Q: The target is merozoite surface protein 1 from Plasmodium.

Target sequence: MGVLLHIGVLLPLREQIGELAKALQDVSAERDIPTEEKANSENPLYLKLYEEKKSTITEFLNKEKKKAYEQLESFKNEALKKINIINEKNEDVKKQADILTTERNKNLCFLKNLETKLENIKKAIM

Starting minibinder: MSKSEEEELLEFAEEYFDELQELAEIAEENDSDELEEEVYKISKQLDKSLKKIIKKLKEMKSN

Structure prediction before any mutation:
Amino acid sequence: MGVLLHIGVLLPLREQIGELAKALQDVSAERDIPTEEKANSENPLYLKLYEEKKSTITEFLNKEKKKAYEQLESFKNEALKKINIINEKNEDVKKQADILTTERNKNLCFLKNLETKLENIKKAIM
Amino acid sequence: MSKSEEEELLEFAEEYFDELQELAEIAEENDSDELEEEVYKISKQLDKSLKKIIKKLKEMKSN
């Protein structure tokens, strides 16, 4: 079960993070082409369009980051609730086991007392 | 997007992955199929979000 989660889901997810790193590096390389951008940066319309494109991508990435963070926090809270429920069920099972153990010990004490009484009767006959 | 913002996004994704891995380890320690299923679901949601981000970044490169 745990091996399937690591290999089937977590390993592919780690590979996707590698793809993210590559995509970010490619975007950074395009942004670091200074000669054409400097020549075009003195054109006011080009500068306006460049900043609008940059702002739009930044907004998109921030929204996806916020959604991912909120999903993880929600999952952590739900996982903690489920762990608490599991712990409560385990405590109930332990309490029931203690009751059964106590009952068994009472029965063993009764049998030991009966055994003693039978031994005393045996001694009295003899 | 600035280099600092790119580094922050990658760091967030890596931290998110590390937290998912930690939760997967907790699920194994508790033998909890229920918790493993939840880790699977949220991991698929992160994968979906990463695919959207990567697709958008590739569209920027094509332009």

A: Every structure and binding change discussed here is a computational prediction, not a measurement.

Q: The first trial changes the binder from M to F at position 1. This loop methionine rests against target L61, and its backbone hydrogen-bonds to target R31. What happens?

A: Predicted binding is essentially unchanged, so the starting sequence remains the working design. The phenylalanine touches target L24 and L61, but the hydrogen bond is gone. The added nonpolar contact may simply offset that loss.

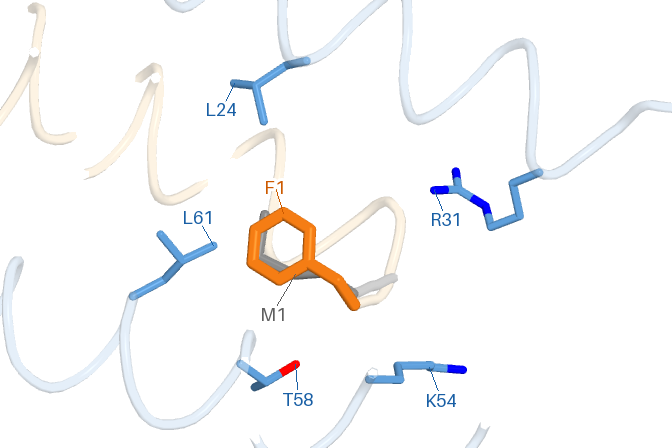
M to F at binder position 1, with the old side chain gray, the new one orange, and target residues including L24, R31 and L61 blue. These views use one predicted model apiece and draw its polar contacts as dashes; only those that persist from model to model count as bonds in the text.

Q: What about K to Y at position 3, where the binder's loop lysine only grazes target R31?

A: The mutation is predicted to be harmless, but brings no gain and is not kept. The tyrosine meets target S28 and D32, hydrogen-bonding to the latter. Contacts from a potentially mobile chain end may be worth little.

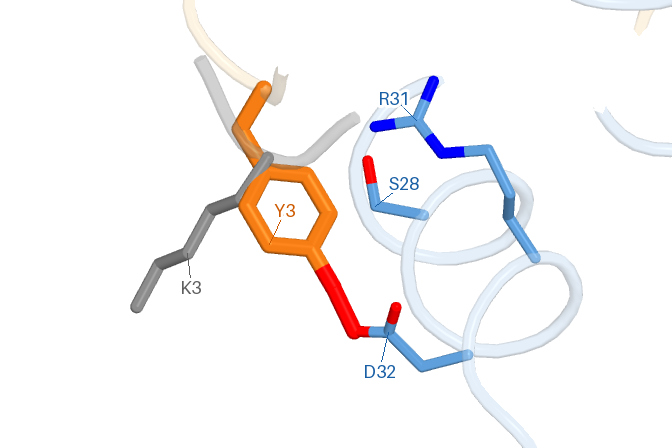
K to Y at binder position 3, near target S28, R31 and D32.

Q: In the binder's first helix, L9 makes only glancing contact with target K65. How does L to Y at position 9 fare?

A: It is about level by the score, and leucine stays. The tyrosine reaches target L20, E64 and K65, while binder E5 picks up target T58. The contacts do not explain why this broader footprint earns nothing.

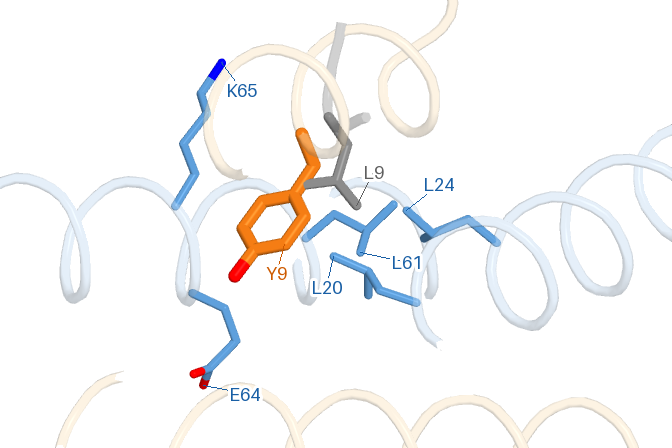
L to Y at binder position 9, among target L20, L24, L61, E64 and K65.

Q: Further along that helix, binder F12 lies against target K65, A68 and Y69. What does F to W at position 12 do?

A: The calculation has no real preference, so the working design stands. Tryptophan keeps target K65 and A68 but loses Y69, and binder E19 no longer leans on target K76. A larger aromatic seems to find nothing extra here.

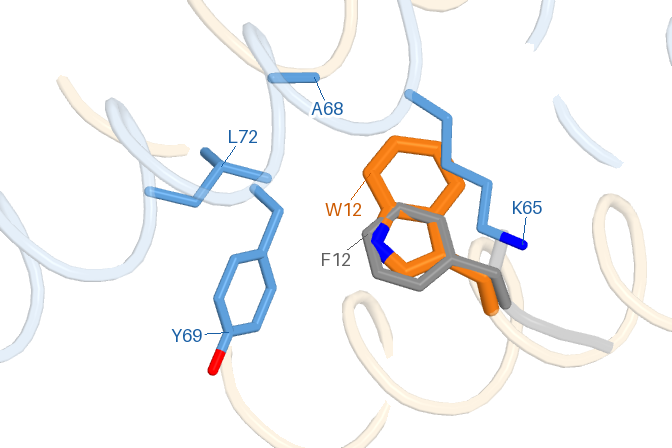
F to W at binder position 12, beside target K65, A68, Y69 and L72.

Q: The next trial pairs F to Y at position 17 with E to L at position 38. Binder F17 touches target L10, L13, R14 and I17. Binder E38, in the second helix, touches target F75 and forms a salt bridge with target K82. What is the result?

A: Predicted binding is improved, and both mutations enter the working design. The tyrosine keeps the same neighbors and adds a hydrogen bond to the backbone of target L10. The leucine gives up the salt bridge and lies against target E78, A79 and K82, where it may suit the alanine and the hydrocarbon portions of the charged side chains. This trial cannot assign the gain to either mutation alone.

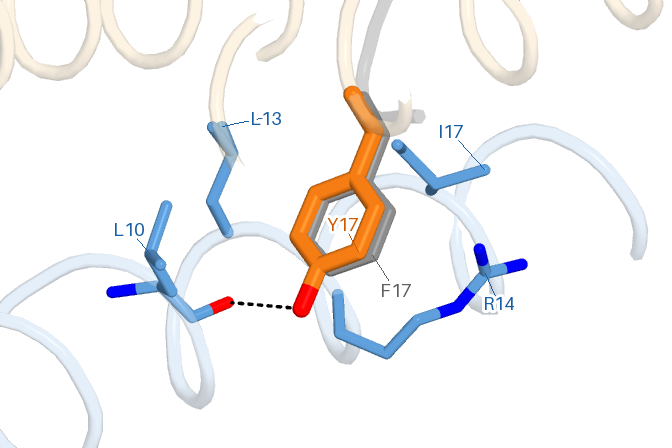
F to Y at binder position 17, with target L10, L13, R14 and I17.

Q: What about L to D at position 23 together with L to K at position 57? Binder L23, in the first helix, contacts target A79, and binder L57, in the second, contacts target A23, L24 and V27.

A: The pair is predicted to destabilize the complex severely and is discarded. No reliable bound arrangement emerges, so the new contacts are unknown. A likely cause is the cost of stripping water from charged groups to set them against nonpolar surface, though either mutation or both could be responsible.

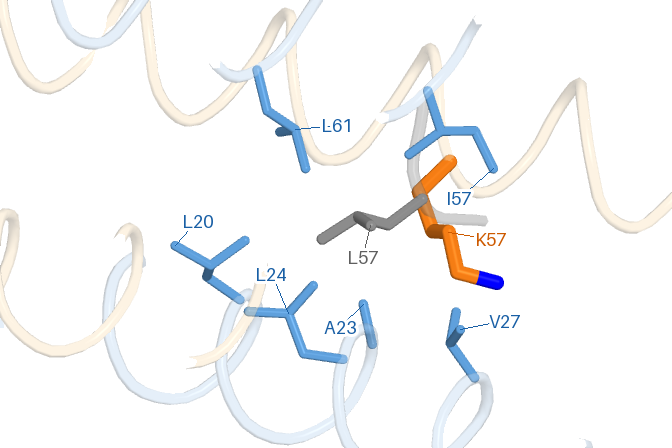
L to K at binder position 57, with target residues including A23, L24 and V27.

Q: Binder I42, in the second helix, sits against target F75. How does I to N at position 42 turn out?

A: It is favored by the calculation and joins the working design. Asparagine still touches target F75, and the changes appear in the other helix. Binder E8 gains target K65, while binder E15 gains target L72 and a salt bridge to target K76. Meanwhile, binder F12 loses target A68 and binder Y17 loses its hydrogen bond. The helices may settle a little differently, but the local contact does not explain the gain.

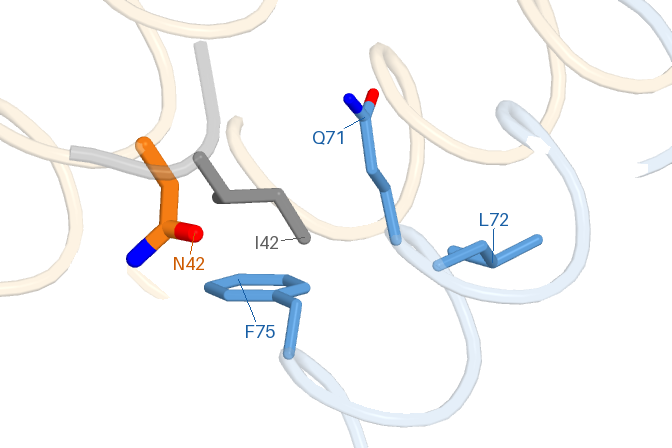
I to N at binder position 42, near target Q71, L72 and F75.

Q: Near the start of the second helix, binder E34 just brushes target K82. What follows from E to P at position 34?

A: Predicted binding stays about the same, and glutamate is retained. Proline likewise only skims target K82. It usually disrupts helices, but is often tolerated in their first turn, which may apply here.

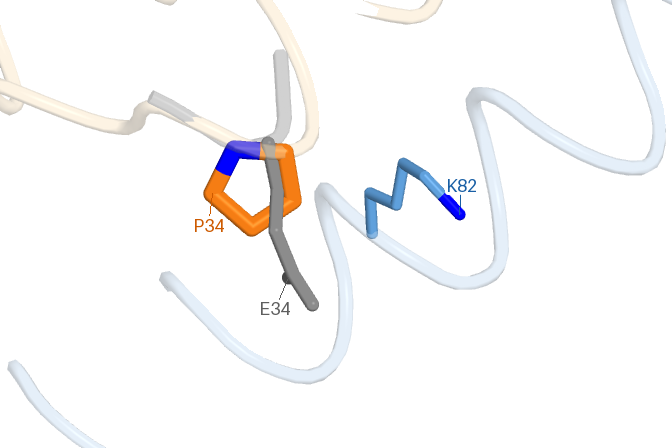
E to P at binder position 34, beside target K82.

Q: Binder L57 now contacts target A23, L24, V27 and F60. What about L to Y at position 57?

A: This is neither favored nor disfavored, so leucine stays. Tyrosine touches target L24, V27 and L61. Binder L9 gains target L20 and binder F12 gains target A68 and L72, but binder E5 and E6 lose target L61 and binder E8 loses target K65. The patch seems to accept a ring, with gains and losses roughly balancing.

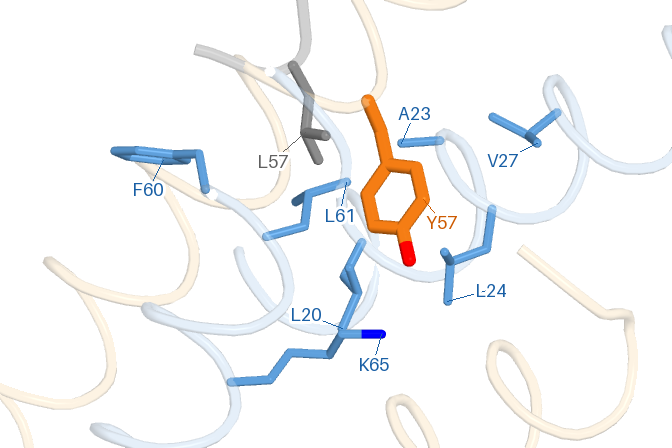
L to Y at binder position 57, with target residues including A23, L24, V27, F60 and L61.

Q: In the working design, binder F12 touches target K65 and Y69. What does F to I at position 12 give?

A: The variant is superior by the score and becomes the working design. Isoleucine keeps both neighbors and also meets target A68. A smaller aliphatic side chain may fit against this stretch of target helix more easily than a bulky ring.

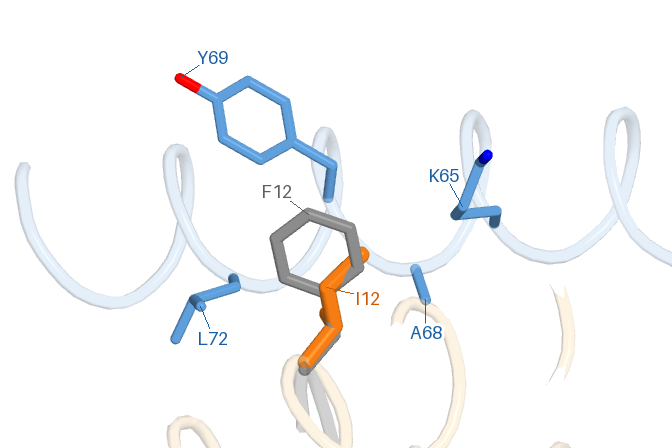
F to I at binder position 12, facing target K65, A68, Y69 and L72.

Q: And I to A at position 12, replacing the isoleucine that touches target K65, A68 and Y69?

A: It is predicted to be harmless, though without benefit, so isoleucine remains. Alanine reaches only target Y69. Binder E19 gains target L72, while binder E8 loses target K65 and binder E15 loses its salt bridge. Since alanine does about as well, the earlier gain may owe more to removing the ring than to touching target A68.

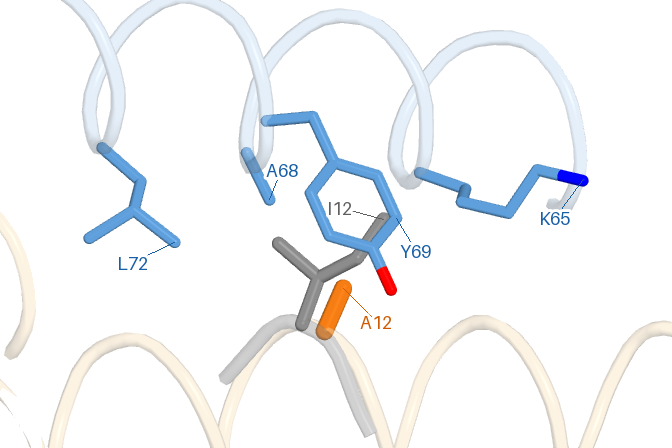
I to A at binder position 12, facing target K65, A68, Y69 and L72.

Q: Another trial combines I to V at position 12 with E to L at position 15. The isoleucine has those same neighbors, and binder E15 touches target L72 and pairs with the charge of target K76. How does it compare?

A: The two designs are about equal by the score, and neither mutation is kept. Valine contacts target A68 and Y69, and leucine keeps target L72 without the salt bridge. Binder Y17 regains its hydrogen bond, binder E19 and Q45 reach target L72 and Q71 respectively, and binder E8 loses target K65. The salt bridge appears dispensable in this setting.

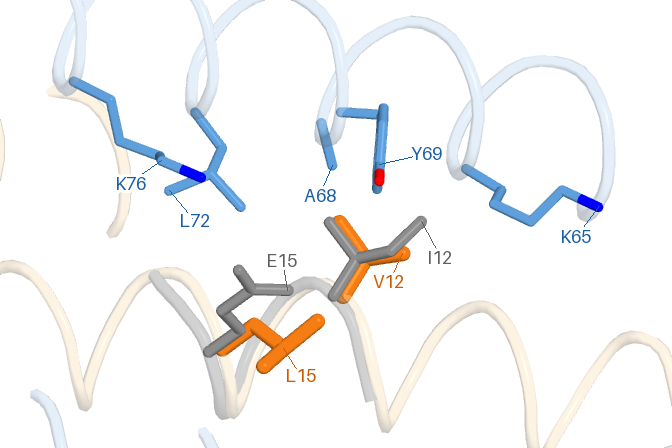
I to V at binder position 12 and E to L at position 15, with target K65, A68, Y69, L72 and K76.

Q: Binder L10, in the first helix, rests on target A21. What comes of L to F at position 10?

A: Predicted binding is effectively unchanged, and leucine stays. The ring spans target I17 and A21, and binder Y17 recovers its hydrogen bond to the target backbone. There seems to be room for more bulk, but no reward for it.

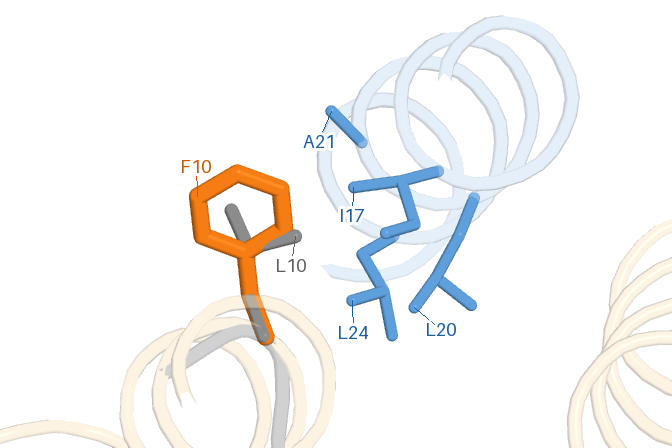
L to F at binder position 10, near target I17, L20, A21 and L24.

Q: What about E to D at position 34 with K to E at position 61, at opposite ends of the second helix? Binder E34 now forms a salt bridge with target K82. Binder K61 forms one with target D26 and has a backbone hydrogen bond to target K53.

A: The calculation treats the pair as neutral, and it is not carried forward. The aspartate hardly reaches target K82. The glutamate keeps the backbone hydrogen bond but puts a negative charge beside that of target D26. Binder E5 and L35 gain target K65 and I83 respectively. These additions may compensate, or the salt bridges may contribute little because water screens them.

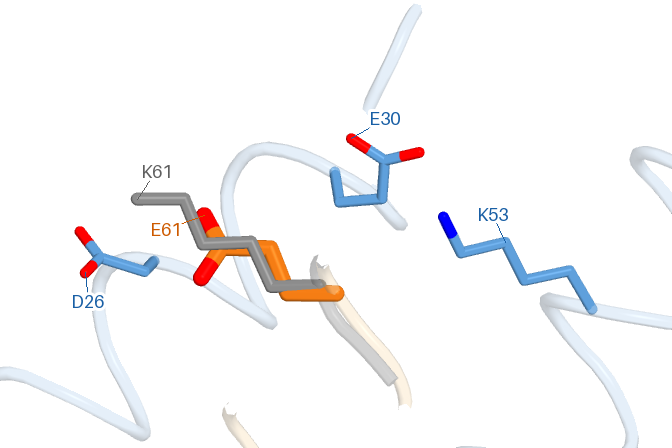
K to E at binder position 61, with target D26, E30 and K53.

Q: Next comes Y to M at position 17 with Y to F at position 40. Binder Y17 contacts target L10, L13, R14 and I17, and binder Y40, in the second helix, contacts target L5 and V9. What is predicted?

A: Together they are predicted to be harmless but no help, so both tyrosines stay. Each replacement keeps its neighbors. Binder D18 adds a salt bridge to target R14, binder Q21 hydrogen-bonds to target H6, and binder L50 reaches target L20. Nonpolar coverage probably matters more than either tyrosine hydroxyl.

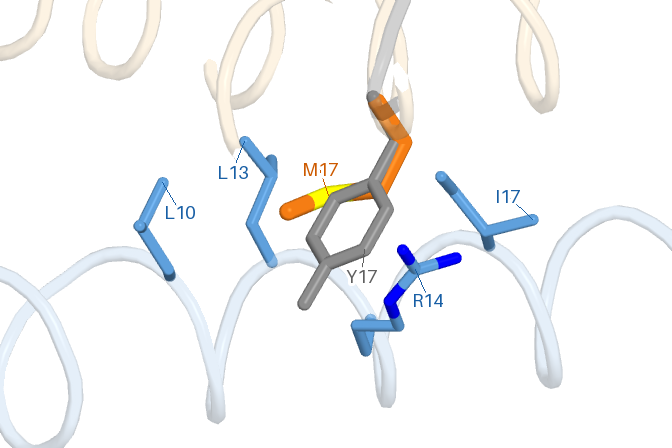
Y to M at binder position 17, among target L10, L13, R14 and I17.

Q: Midway along the second helix, binder L46 meets target L13. How does L to F at position 46 do?

A: It is neither superior nor inferior by the score and is set aside. Phenylalanine still meets only target L13, while binder E19 gains target L72 and binder L50 loses target I17. Leucine apparently covers this spot adequately.

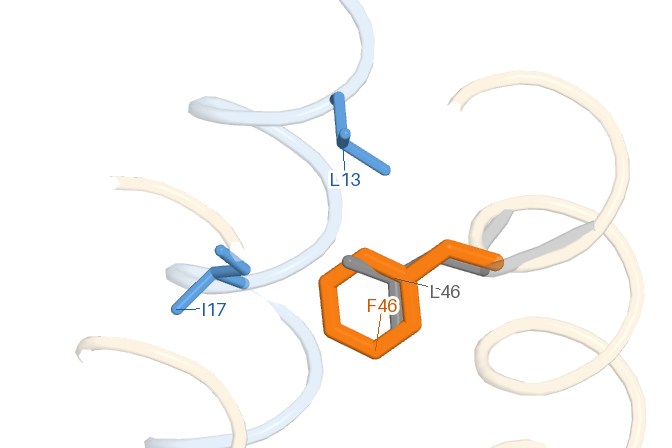
L to F at binder position 46, beside target L13 and I17.

Q: What about E to R at position 34 plus Q to D at position 45? Binder E34 has its salt bridge to target K82, and binder Q45, on the same helix, lightly brushes target Q71.

A: Predicted binding hardly moves, and the working design stands. The arginine makes only marginal contact with target K82, and the aspartate has no consistent partner on the target. Both positions look peripheral, which fits the other substitutions tolerated at position 34.

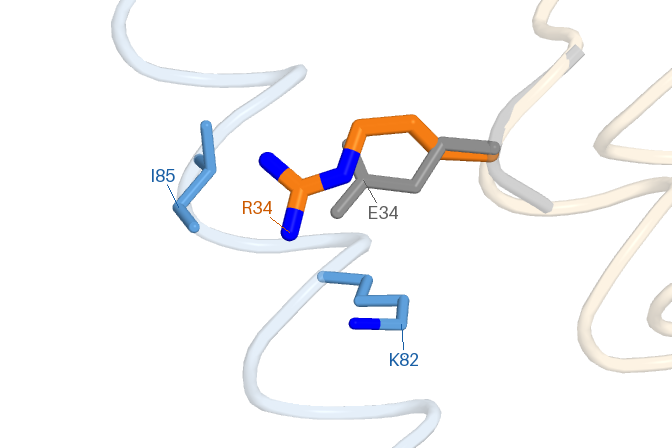
E to R at binder position 34, near target K82 and I85.

Q: In the first helix, binder Y16 lies against target Q71, L72 and F75. What happens with Y to H at position 16?

A: The calculation favors neither residue, so tyrosine is retained. Histidine holds the same neighbors, and binder I12 gains target L72. A smaller, more polar ring seems able to cover much the same surface.

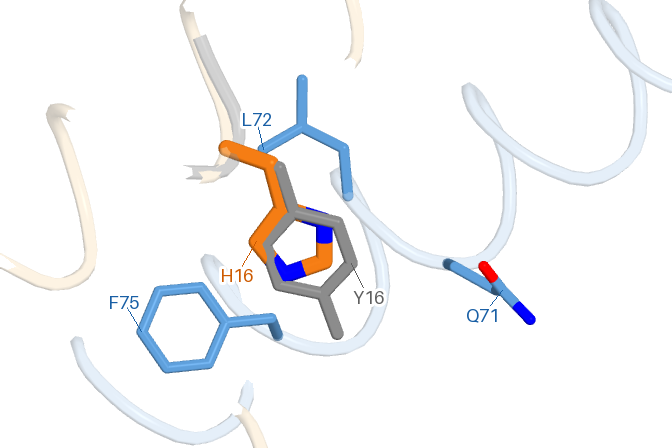
Y to H at binder position 16, against target Q71, L72 and F75.

Q: And Y to L at position 17, where the tyrosine touches target L10, L13, R14 and I17?

A: Predicted binding is about unchanged, and tyrosine stays. Leucine keeps all those contacts. Binder A13 gains target I17 as binder L50 loses it, binder Q21 meets target L10, and binder D18 forms a salt bridge with target R14. As with methionine, this suggests that a sizable hydrophobic side chain is enough, aromatic or not.

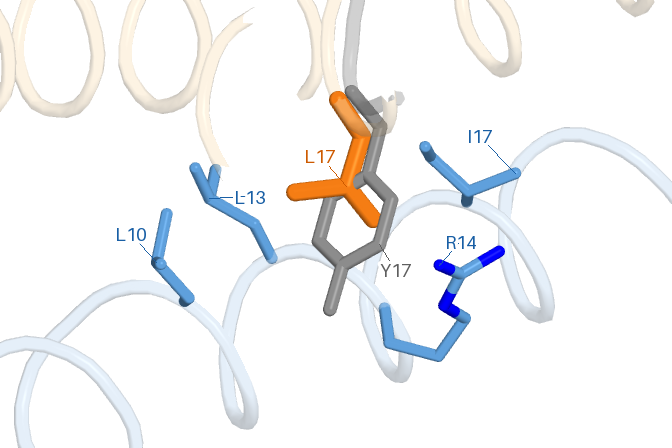
Y to L at binder position 17, among target L10, L13, R14 and I17.

Q: Which design is best overall?

A: It is the working design carrying F to I at position 12, F to Y at position 17, E to L at position 38 and I to N at position 42. It is far superior to the start by the score, and its interface is predicted with confidence.

Final minibinder: MSKSEEEELLEIAEEYYDELQELAEIAEENDSDELEELVYKNSKQLDKSLKKIIKKLKEMKSN

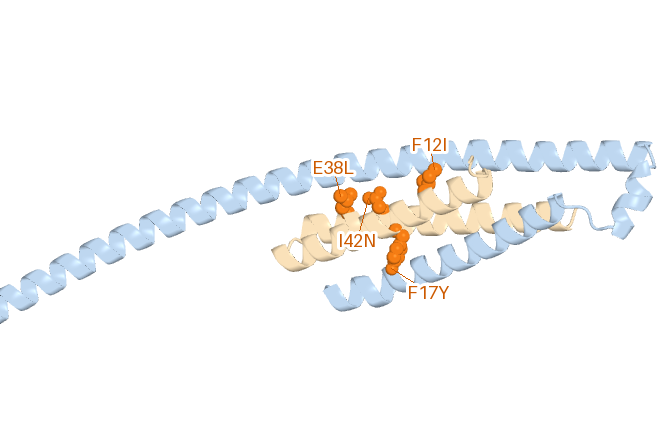
The whole final complex, with the target pale blue, the binder pale orange, and side chains that differ from the start as orange spheres.

Q: What does this target want from a binder?

A: The predictions favor two helices presenting a largely nonpolar face. Binder position 17 covers target L10, L13, R14 and I17, where tyrosine, leucine or methionine serves. Position 16 sets a tyrosine or histidine ring against target L72 and F75. Position 12, by target A68 and Y69, prefers a small or medium aliphatic side chain. Leucine suffices at binder positions 10, 46 and 57, where aromatics add nothing.

Around target F75 and A79, the favored design has leucines at binder positions 23 and 38, although the benefit at 38 is seen only alongside tyrosine at 17. Asparagine is preferred to isoleucine at position 42, so greater hydrophobicity is not always rewarded.

The salt bridges from binder positions 15, 34 and 61 appear replaceable, and extra contacts alone often leave predicted binding unchanged. The predictions argue against a bulky aromatic at position 12 and, most strongly, against placing charges at positions 23 and 57 together, where leucines face nonpolar target surface.